The surface this antibody covers is a mixed one: a helical stretch carrying lysine, glutamate, histidine and methionine side chains, and a short loop of small and polar residues beside it. In the starting model, VH lies mainly over the helical part and VL over the loop. The target is a 4-oxalocrotonate tautomerase-like domain-containing protein from bacteria, and the binder is an antibody Fv. The structures here are computer models, and whether each change helped, hurt or made no difference was likewise computed, not measured in a laboratory.

Target sequence: MPHVIVKLYPGRSEQQKQALAKALTEAVMHTLNSAEDSVSVGIEDVAANDWTAKVYGPDIVDKAATIYKKPGYEPQ

Starting design, VH then VL: VH: QVQLVQSGAEVKKPGSSVKVSCKASGGTLYNYFVSWVRQAPGQGLEWMGGILPIIDVANYAQKFQGRVTITADESTSTAYMELSSLRSEDTAVYYCARKESLLPSEKLNIIWGQGTMVTVSS VL: DIQMTQSPSTLSASVGDRVTITCRASQSISSYLAWYQQKPGKAPKLLIYKASSLQSGVPSRFSGSGSGTEFTLTISSLQPDDFATYYCQQYLYVLLTFGGGTKVEIK

Predicted complex (target, then binder):
Amino acid sequence: MPHVIVKLYPGRSEQQKQALAKALTEAVMHTLNSAEDSVSVGIEDVAANDWTAKVYGPDIVDKAATIYKKPGYEPQ
Amino acid sequence: QVQLVQSGAEVKKPGSSVKVSCKASGGTLYNYFVSWVRQAPGQGLEWMGGILPIIDVANYAQKFQGRVTITADESTSTAYMELSSLRSEDTAVYYCARKESLLPSEKLNIIWGQGTMVTVSS
Amino acid sequence: DIQMTQSPSTLSASVGDRVTITCRASQSISSYLAWYQQKPGKAPKLLIYKASSLQSGVPSRFSGSGSGTEFTLTISSLQPDDFATYYCQQYLYVLLTFGGGTKVEIK
Repeated sequence: MPHVIVKLYPGRSEQQKQALAKALTEAVMHTLNSAEDSVSVGIEDVAANDWTAKVYGPDIVDKAATIYKKPGYEPQ
Repeated sequence: QVQLVQSGAEVKKPGSSVKVSCKASGGTLYNYFVSWVRQAPGQGLEWMGGILPIIDVANYAQKFQGRVTITADESTSTAYMELSSLRSEDTAVYYCARKESLLPSEKLNIIWGQGTMVTVSS
Repeated sequence: DIQMTQSPSTLSASVGDRVTITCRASQSISSYLAWYQQKPGKAPKLLIYKASSLQSGVPSRFSGSGSGTEFTLTISSLQPDDFATYYCQQYLYVLLTFGGGTKVEIK
């Protein structure tokens, strides 16, 4: 049951988010041979001021062993 | 109107390789799924594999794993299927097909190439 | 892989006959089954997708039904143009599989 979470700064349109969700669903289906119904995609806006505390810390630093493609940036 | 135009017929010897091309004329392959399907004379349709060009990932039917390579060149809107270690039983018409969406819940929009005859004889 | 078993492999029918072709999946594919028509020397032509949705431009005498593992293609009144081979295909997964085909002979 693949579940994809995308966290990003606010400002993207609903049309862009829908296109992204479809593209991610297709990538998961193709790469993992998953059925469409088994895939879910969440897209969450996170304010830039909250990025380090809500995303970089808990999802990237604390879960470093799960990161298959590292960010090219550091917070600050 | 988009058409898939495939390379011409080929005659090959056993043990050699063949590379068949599939060009999207009047369109693109970029955000589409491209399949390769073959049909031996008097036989049914057999799916060989496919590629999702936007992520450059190919999948293959188990029967062809290790002998087939499917690639895409986005700059020329062309997909390729290369089959190695050819045998006489690989004699077939090879088709490419382009699907707009992989989501089975959506309308199935598919177009086919004209087919490429590959003959393998000693 | 999901095996698709199609029956019959060949059938003979007269113009005006009702023709039924059956396709069975080795496991549930929900309703994600397509039907193709193919004539000699031509690429396959999509008739039906999602088990029962008629493709644009396909005559209404073609219909599809079924879900799970059992599917049918019906031609309500066979026409001379319907002489062809018909294939089912599952597309629940990206590793696609075809049925073995049904050759419809008009006689």

Residues are numbered sequentially along each chain. Each candidate below is compared with the reference, meaning the best design so far.

### Candidate 1: V57I and S105T in VH, L92F and Y93I in VL

In the reference, VH V57 packed against the target's H30 and bonded to it through its backbone. VH S105 hydrogen-bonded to E36 through both backbone and side chain. VL L92 rested on A35, and VL Y93 covered N33, S34 and A35. The combination was strongly disfavored by the calculation, so the reference stood. None of the four new residues settled into a reliable position. Phenylalanine's extra bulk beside small A35 may have contributed.

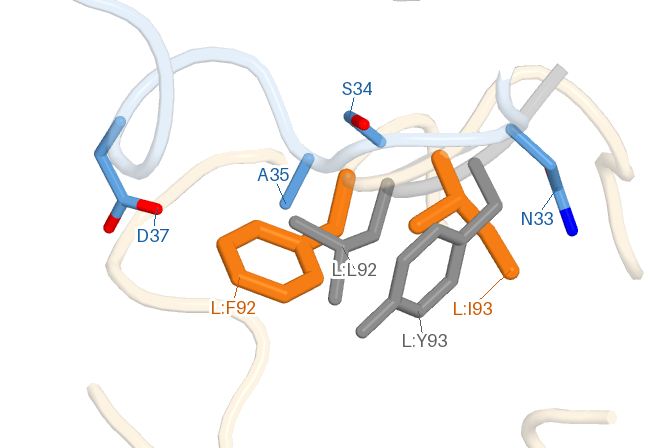
Close-up of Y93I and L92F in VL, with old side chains gray, new ones orange, and target residues N33, S34, A35 and D37 blue. In every panel, a dashed line is a polar contact in that particular model; some don't hold up in repeat predictions, and the text doesn't count them.

### Candidate 2: L52Y and P104L in VH, Y93G in VL

VH L52 packed on the target's H30, VH P104 lay against M29 and E36, and VL Y93 spanned the N33–A35 loop. This candidate underperformed in silico by a wide margin, and the reference was kept. The model could not place the new residues with confidence. Glycine has no side chain to replace tyrosine's loop contacts, a likely part of the problem.

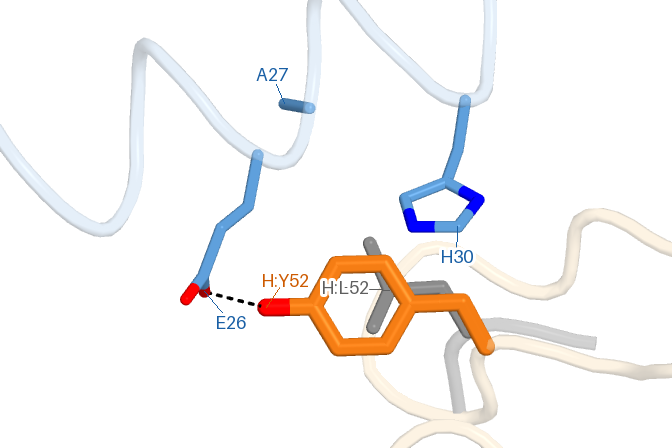
Close-up of L52Y in VH, with target residues E26, A27 and H30.

### Candidate 3: F33A and S101V in VH

VH F33 packed on the target's H30, while VH S101 only grazed K22 and E26. The pair was predicted to be severely damaging and was not carried forward. V101 now packed on E26, and VL Y32 gained a hydrogen bond and packing with E36. In exchange, A33 had little contact with H30, V57 lost its backbone bond to H30, N59 lost its packing there, and L102 lost its backbone bond to E26. Alanine's small size probably explains the weak contact at 33, but this mix of gains and losses doesn't account for so large a drop.

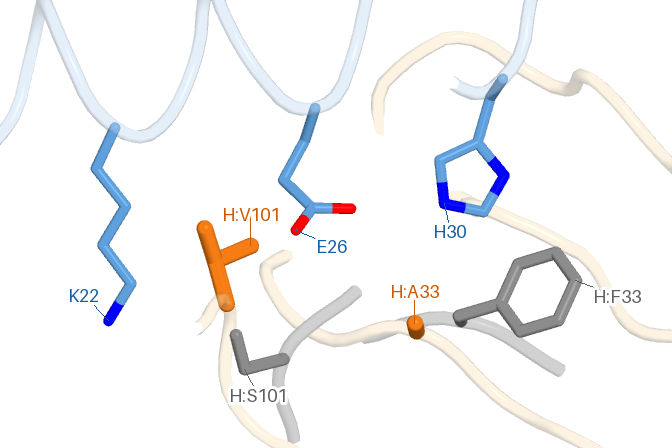
Close-up of S101V and F33A in VH, with target residues K22, E26 and H30.

### Candidate 4: S105A in VH, L92D in VL

VH S105 hydrogen-bonded to the target's E36 with both backbone and side chain, and VL L92 packed on A35. The calculation came down heavily against the change, leaving the reference in place. Neither new residue had a dependable modelled position. Alanine has no hydroxyl with which to keep the side-chain bond to E36, which may be one reason.

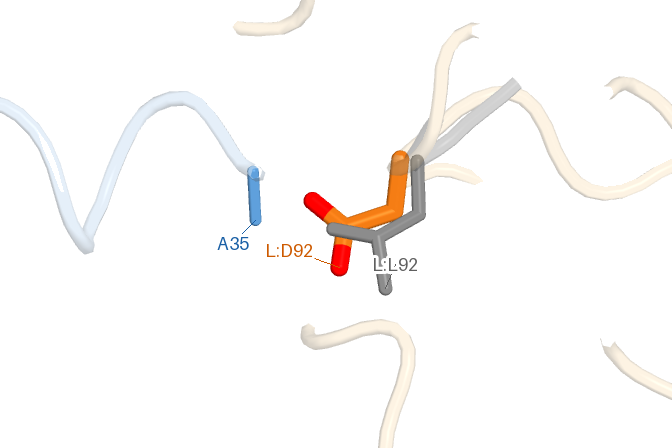
Close-up of L92D in VL, with target residue A35.

### Candidate 5: V57T and S101T in VH, V94E and L95T in VL

VH V57 held the target's H30 by packing and a backbone bond, and VH S101 sat at the edge of K22 and E26. VL V94 packed on M29, H30 and N33, while VL L95 packed on N33 and bonded to it through its backbone. Together the four substitutions were predicted to be highly damaging, and none was kept. Their contacts could not be read reliably. Glutamate puts a charge where greasy valine had met M29, a plausible cost.

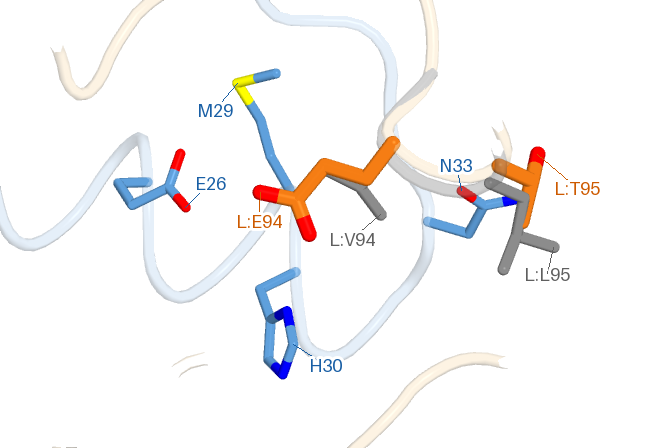
Close-up of V94E and L95T in VL, with target residues E26, M29, H30 and N33.

### Candidate 6: L52W and V57I in VH, Y93N in VL

VH L52 and V57 both packed on the target's H30, V57 also bonding through its backbone. VL Y93 covered N33, S34 and A35. In silico, the trio fell far short of the reference, which remained unchanged. No trustworthy placement emerged for the new side chains. Tryptophan is much larger than leucine and may not fit at 52.

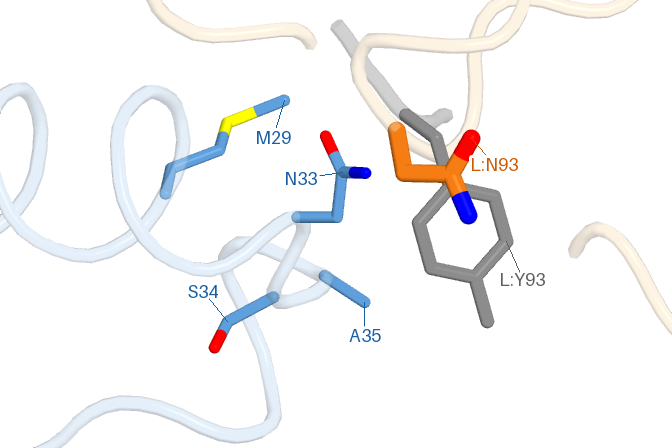
Close-up of Y93N in VL, with target residues M29, N33, S34 and A35.

### Candidate 7: V57Y, L102Y and L103Y in VH

V57 packed on the target's H30 and bonded to it through its backbone. L102 did the same with E26, and L103 packed across K22, T25, E26 and E36. Three tyrosines at once were strongly disfavored by the calculation, so the reference went on as before. The modelled positions were too uncertain to interpret. Added bulk at three neighboring contact points is a likely difficulty.

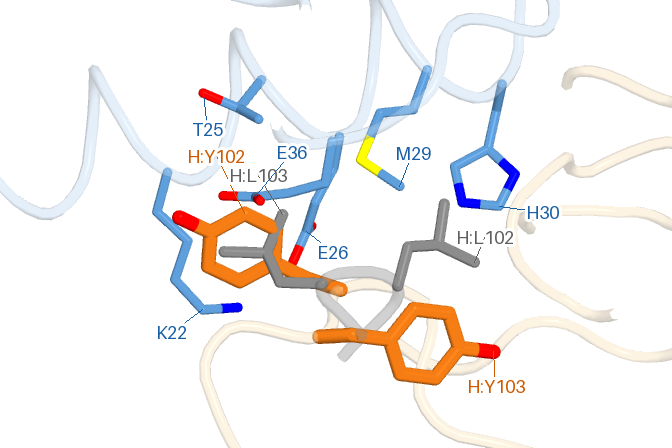
Close-up of L102Y and L103Y in VH, with target residues K22, T25, E26, M29, H30 and E36.

### Candidate 8: G50S in VH, L92G and V94L in VL

VH G50 made only slight contact with the target's H30. VL L92 packed on A35, and VL V94 on M29, H30 and N33. The candidate was predicted to be much worse than the reference and was dropped. It gave no clear picture of the new contacts. Serine adds a side chain where glycine had none, which may have caused crowding.

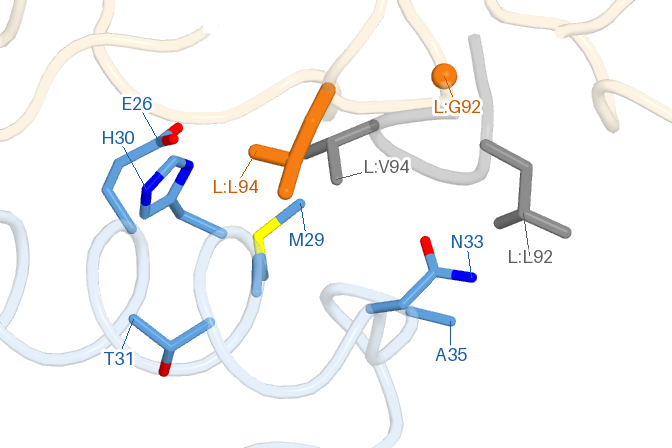
Close-up of V94L and L92G in VL, with target residues E26, M29, H30, T31, N33 and A35.

### Candidate 9: L103I in VH, L92M in VL

VH L103 packed on the target's K22, T25, E26 and E36, and VL L92 on A35. The two substitutions were predicted to be tolerated, coming out level with the reference, which was retained. I103 and M92 touched the same target residues as their predecessors, and VH L102 added packing on H30. Both swaps exchange one greasy side chain for another of similar size, which probably explains the small effect.

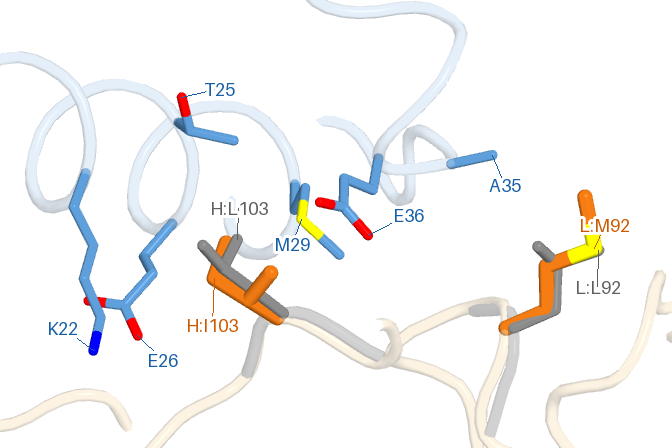
Close-up of L103I in VH and L92M in VL, with target residues K22, T25, E26, M29, A35 and E36.

### Candidate 10: S105N in VH, Y32K in VL

VH S105 bonded to the target's E36 through backbone and side chain, while VL Y32 lightly touched D37. The calculation judged the pair far inferior, and the reference held. Neither new residue was placed convincingly. Asparagine can still hydrogen-bond, and lysine's charge is opposite to that of D37, so simple chemistry doesn't explain the result.

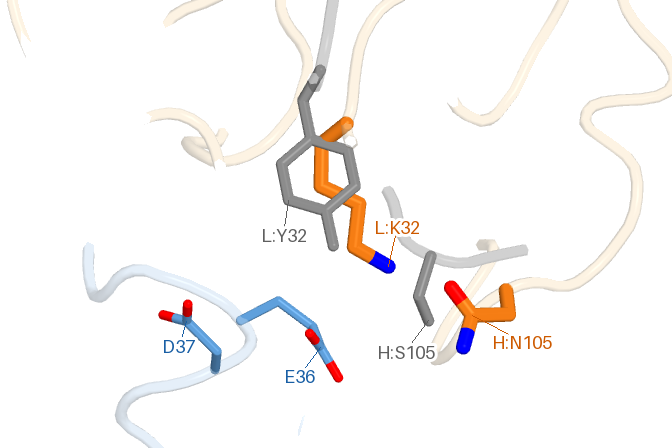
Close-up of S105N in VH and Y32K in VL, with target residues E36 and D37.

### Candidate 11: N59F and S101E in VH

N59 packed on the target's H30 and its side chain hydrogen-bonded to that residue's backbone. S101 only skimmed K22 and E26. This pair was predicted to be very damaging and was set aside. Its contacts could not be modelled with confidence. Phenylalanine's side chain cannot form the hydrogen bond that asparagine's did, a probable loss.

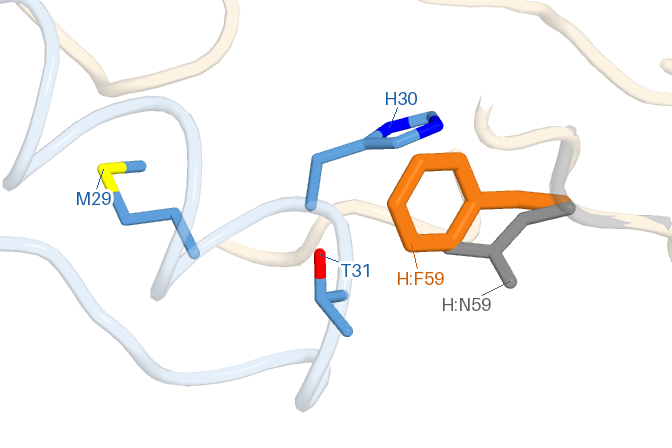
Close-up of N59F in VH, laid onto the earlier design's pose, with target residues M29, H30 and T31.

### Candidate 12: G50V, I55M and A58Q in VH

I55 packed on the target's A27, while G50 and A58 were each in marginal contact with H30. Against the reference, the candidate underperformed badly in silico, so all three substitutions were discarded. No firm placement was available for any of them. Valine at 50 and glutamine at 58 are both larger than the residues they replaced, and may have strained a close fit.

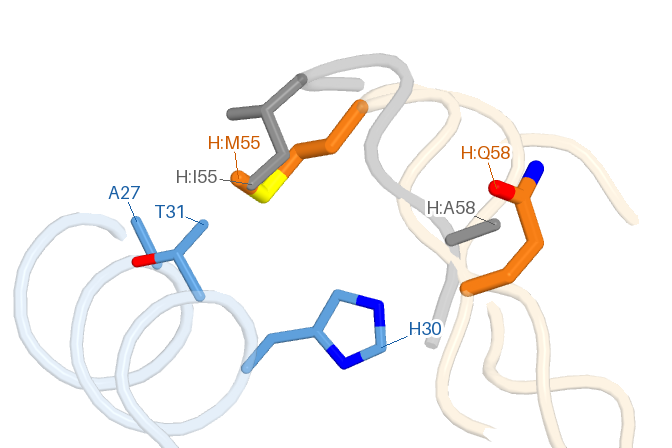
Close-up of I55M and A58Q in VH, with target residues A27, H30 and T31.

### Candidate 13: S101M and L103H in VH, V94S in VL

VH S101 had minor contact with the target's K22 and E26, and VH L103 packed on K22, T25, E26 and E36. VL V94 packed on M29, H30 and N33. The set was disfavored by the calculation, again by a large margin, and the reference survived. Where the new side chains would sit remained unclear. Histidine and serine are more polar than the residues they replaced, which may have weakened the packing.

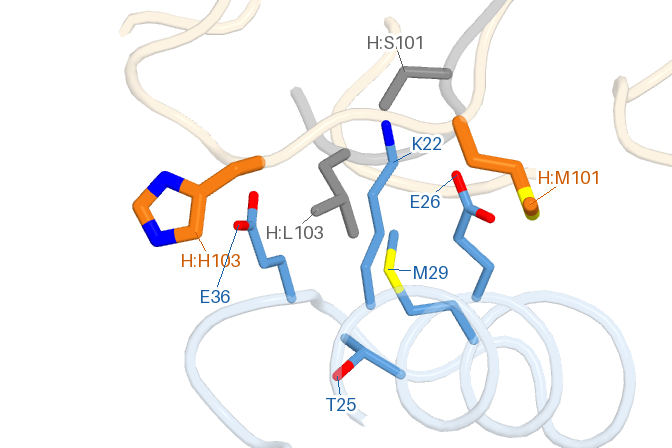
Close-up of L103H and S101M in VH, laid onto the earlier design's pose, with target residues K22, T25, E26, M29 and E36.

### Candidate 14: F33A and S101G in VH, Y93L and L95T in VL

VH F33 packed on the target's H30, and VH S101 brushed K22 and E26. VL Y93 covered N33, S34 and A35, while VL L95 packed on N33 and bonded to it through its backbone. This combination outperformed the reference in silico, and all four substitutions were carried forward. L93 kept its packing on N33 and A35, and T95 packed on N33 and hydrogen-bonded to it. VH lost contacts: A33 scarcely met H30, G101 had no steady contact, V57 and L102 lost their backbone bonds to H30 and E26, and N59 no longer packed on H30. Threonine's hydroxyl suits polar N33, a possible contribution, but the four effects cannot be separated.

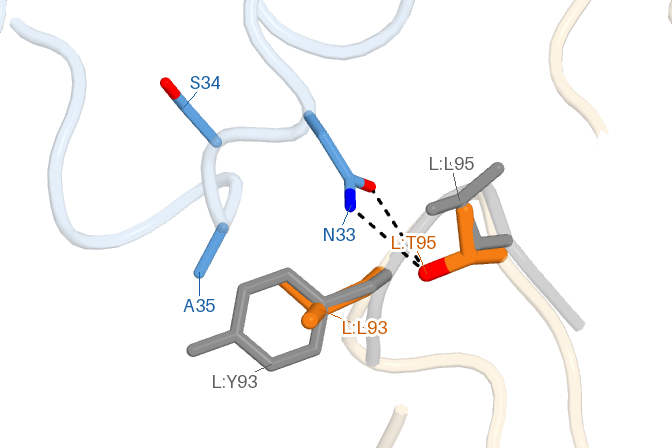
Close-up of Y93L and L95T in VL, with target residues N33, S34 and A35.

### Candidate 15: L102I and P104F in VH

In the new reference, L102 packed on the target's K22 and E26, and P104 on M29 and E36. The calculation favored the pair, and both substitutions joined the reference. I102 kept its predecessor's contacts. F104 packed on M29 and formed a backbone bond to E36. VL Y32 gained packing on D37, while VH L103 lost its packing on E26. Isoleucine is about as large and greasy as leucine, which fits the unchanged contacts at 102.

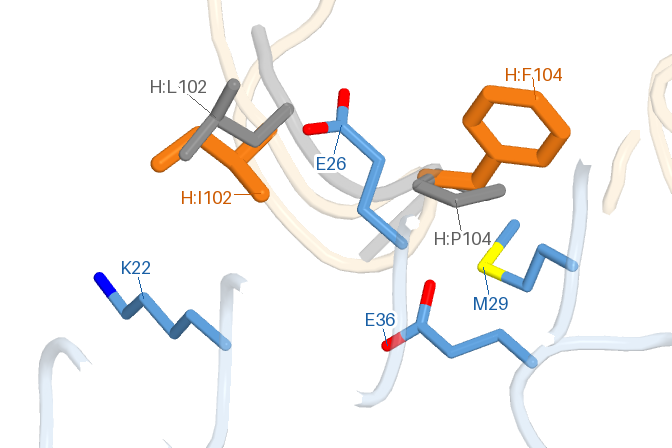
Close-up of P104F and L102I in VH, with target residues K22, E26, M29 and E36.

### Candidate 16: I102V and F104P in VH, L92N in VL

VH I102 packed on the target's K22 and E26. VH F104 packed on M29 and bonded to E36 through its backbone, and VL L92 packed on A35. The trio was predicted to be advantageous and became the reference, restoring the original proline at 104. V102 kept both contacts, and P104 again packed on M29 and E36. L103 regained E26, and VL S30 formed a hydrogen bond to D37. N92 made only faint contact with M29, A35 and E36. Valine is smaller than isoleucine but still greasy, apparently enough for this spot.

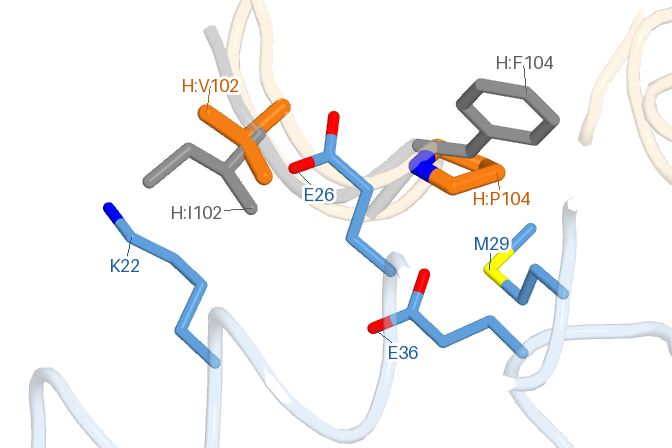
Close-up of I102V and F104P in VH, with target residues K22, E26, M29 and E36.

### Candidate 17: V57T in VH, L93G and T95R in VL

VH V57 packed on the target's H30 and VL L93 on N33 and A35, while VL T95 packed on N33 and hydrogen-bonded to it. The calculation rated the candidate far below the reference, and nothing was adopted. T57 still packed on H30, but G93 had only a trace of contact with S34, and R95 packed on N33 without the hydrogen bond. Glycine's missing side chain likely accounts for the lost packing at 93.

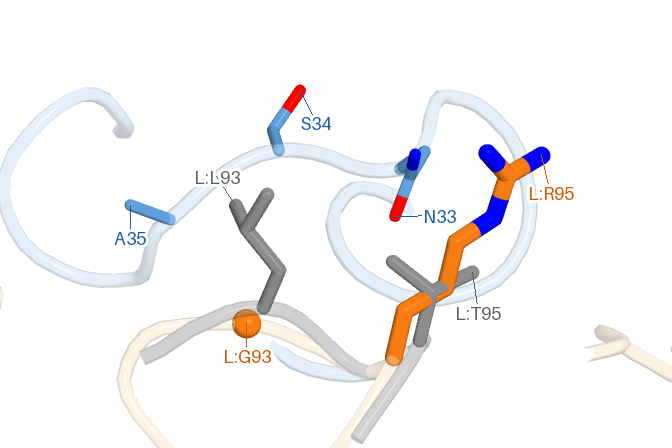
Close-up of L93G and T95R in VL, with target residues N33, S34 and A35.

### The final design

Candidate 16 finished as the best design, predicted to be far better than the start. It differs by F33A, S101G and L102V in VH, and L92N, Y93L and L95T in VL.

Final design, VH then VL: VH: QVQLVQSGAEVKKPGSSVKVSCKASGGTLYNYAVSWVRQAPGQGLEWMGGILPIIDVANYAQKFQGRVTITADESTSTAYMELSSLRSEDTAVYYCARKEGVLPSEKLNIIWGQGTMVTVSS VL: DIQMTQSPSTLSASVGDRVTITCRASQSISSYLAWYQQKPGKAPKLLIYKASSLQSGVPSRFSGSGSGTEFTLTISSLQPDDFATYYCQQYNLVTLTFGGGTKVEIK

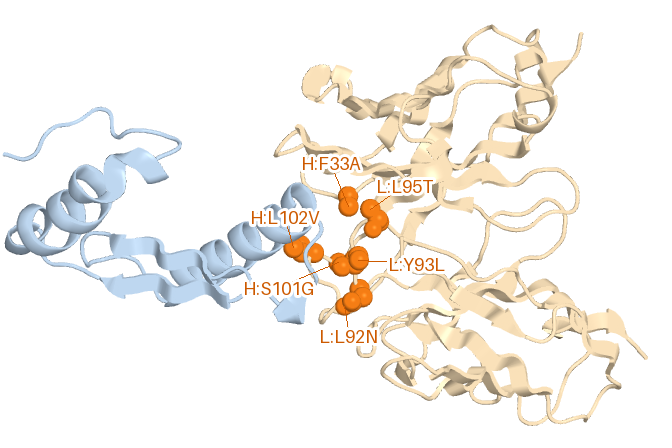
The whole final complex, target pale blue and binder pale orange, with side chains that differ from the start shown as orange spheres.

### What this target wants from a binder

The predictions favor a greasy VH patch over the helical surface. L52, I55 and V57 meet E26, A27 and H30, while V102, L103 and P104 reach K22, T25, E26, M29 and E36. Medium-sized side chains suit this patch: leucine, isoleucine and valine all appeared at 102 in successive references, and isoleucine at 103 was tolerated. Larger aromatics at 52, 57, 102 and 103 appeared only in failed combinations, though 104 accepted phenylalanine in one improved design.

Polar anchors sit around that patch. In the final model, N59 bonds to the backbone of H30, S105 bonds to E36, and E106 forms a salt bridge with K22. Every replacement tried at 59 or 105 came in a losing combination, so keeping both residues is the cautious choice. E106 was never varied.

On the VL side, the loop favors a leucine at 93 for N33 and A35, valine at 94 for M29, H30 and N33, and a small hydrogen-bonding threonine at 95 for N33. S30 and Y32 add hydrogen bonds to D37. Position 92 seems less demanding, since methionine was tolerated and asparagine appeared in an improved design.

The predictions advise against glycine at VL 93, charge at VL 94, and added side chains at VH 50. Most of these substitutions were tested in groups, so the warnings about single positions remain tentative.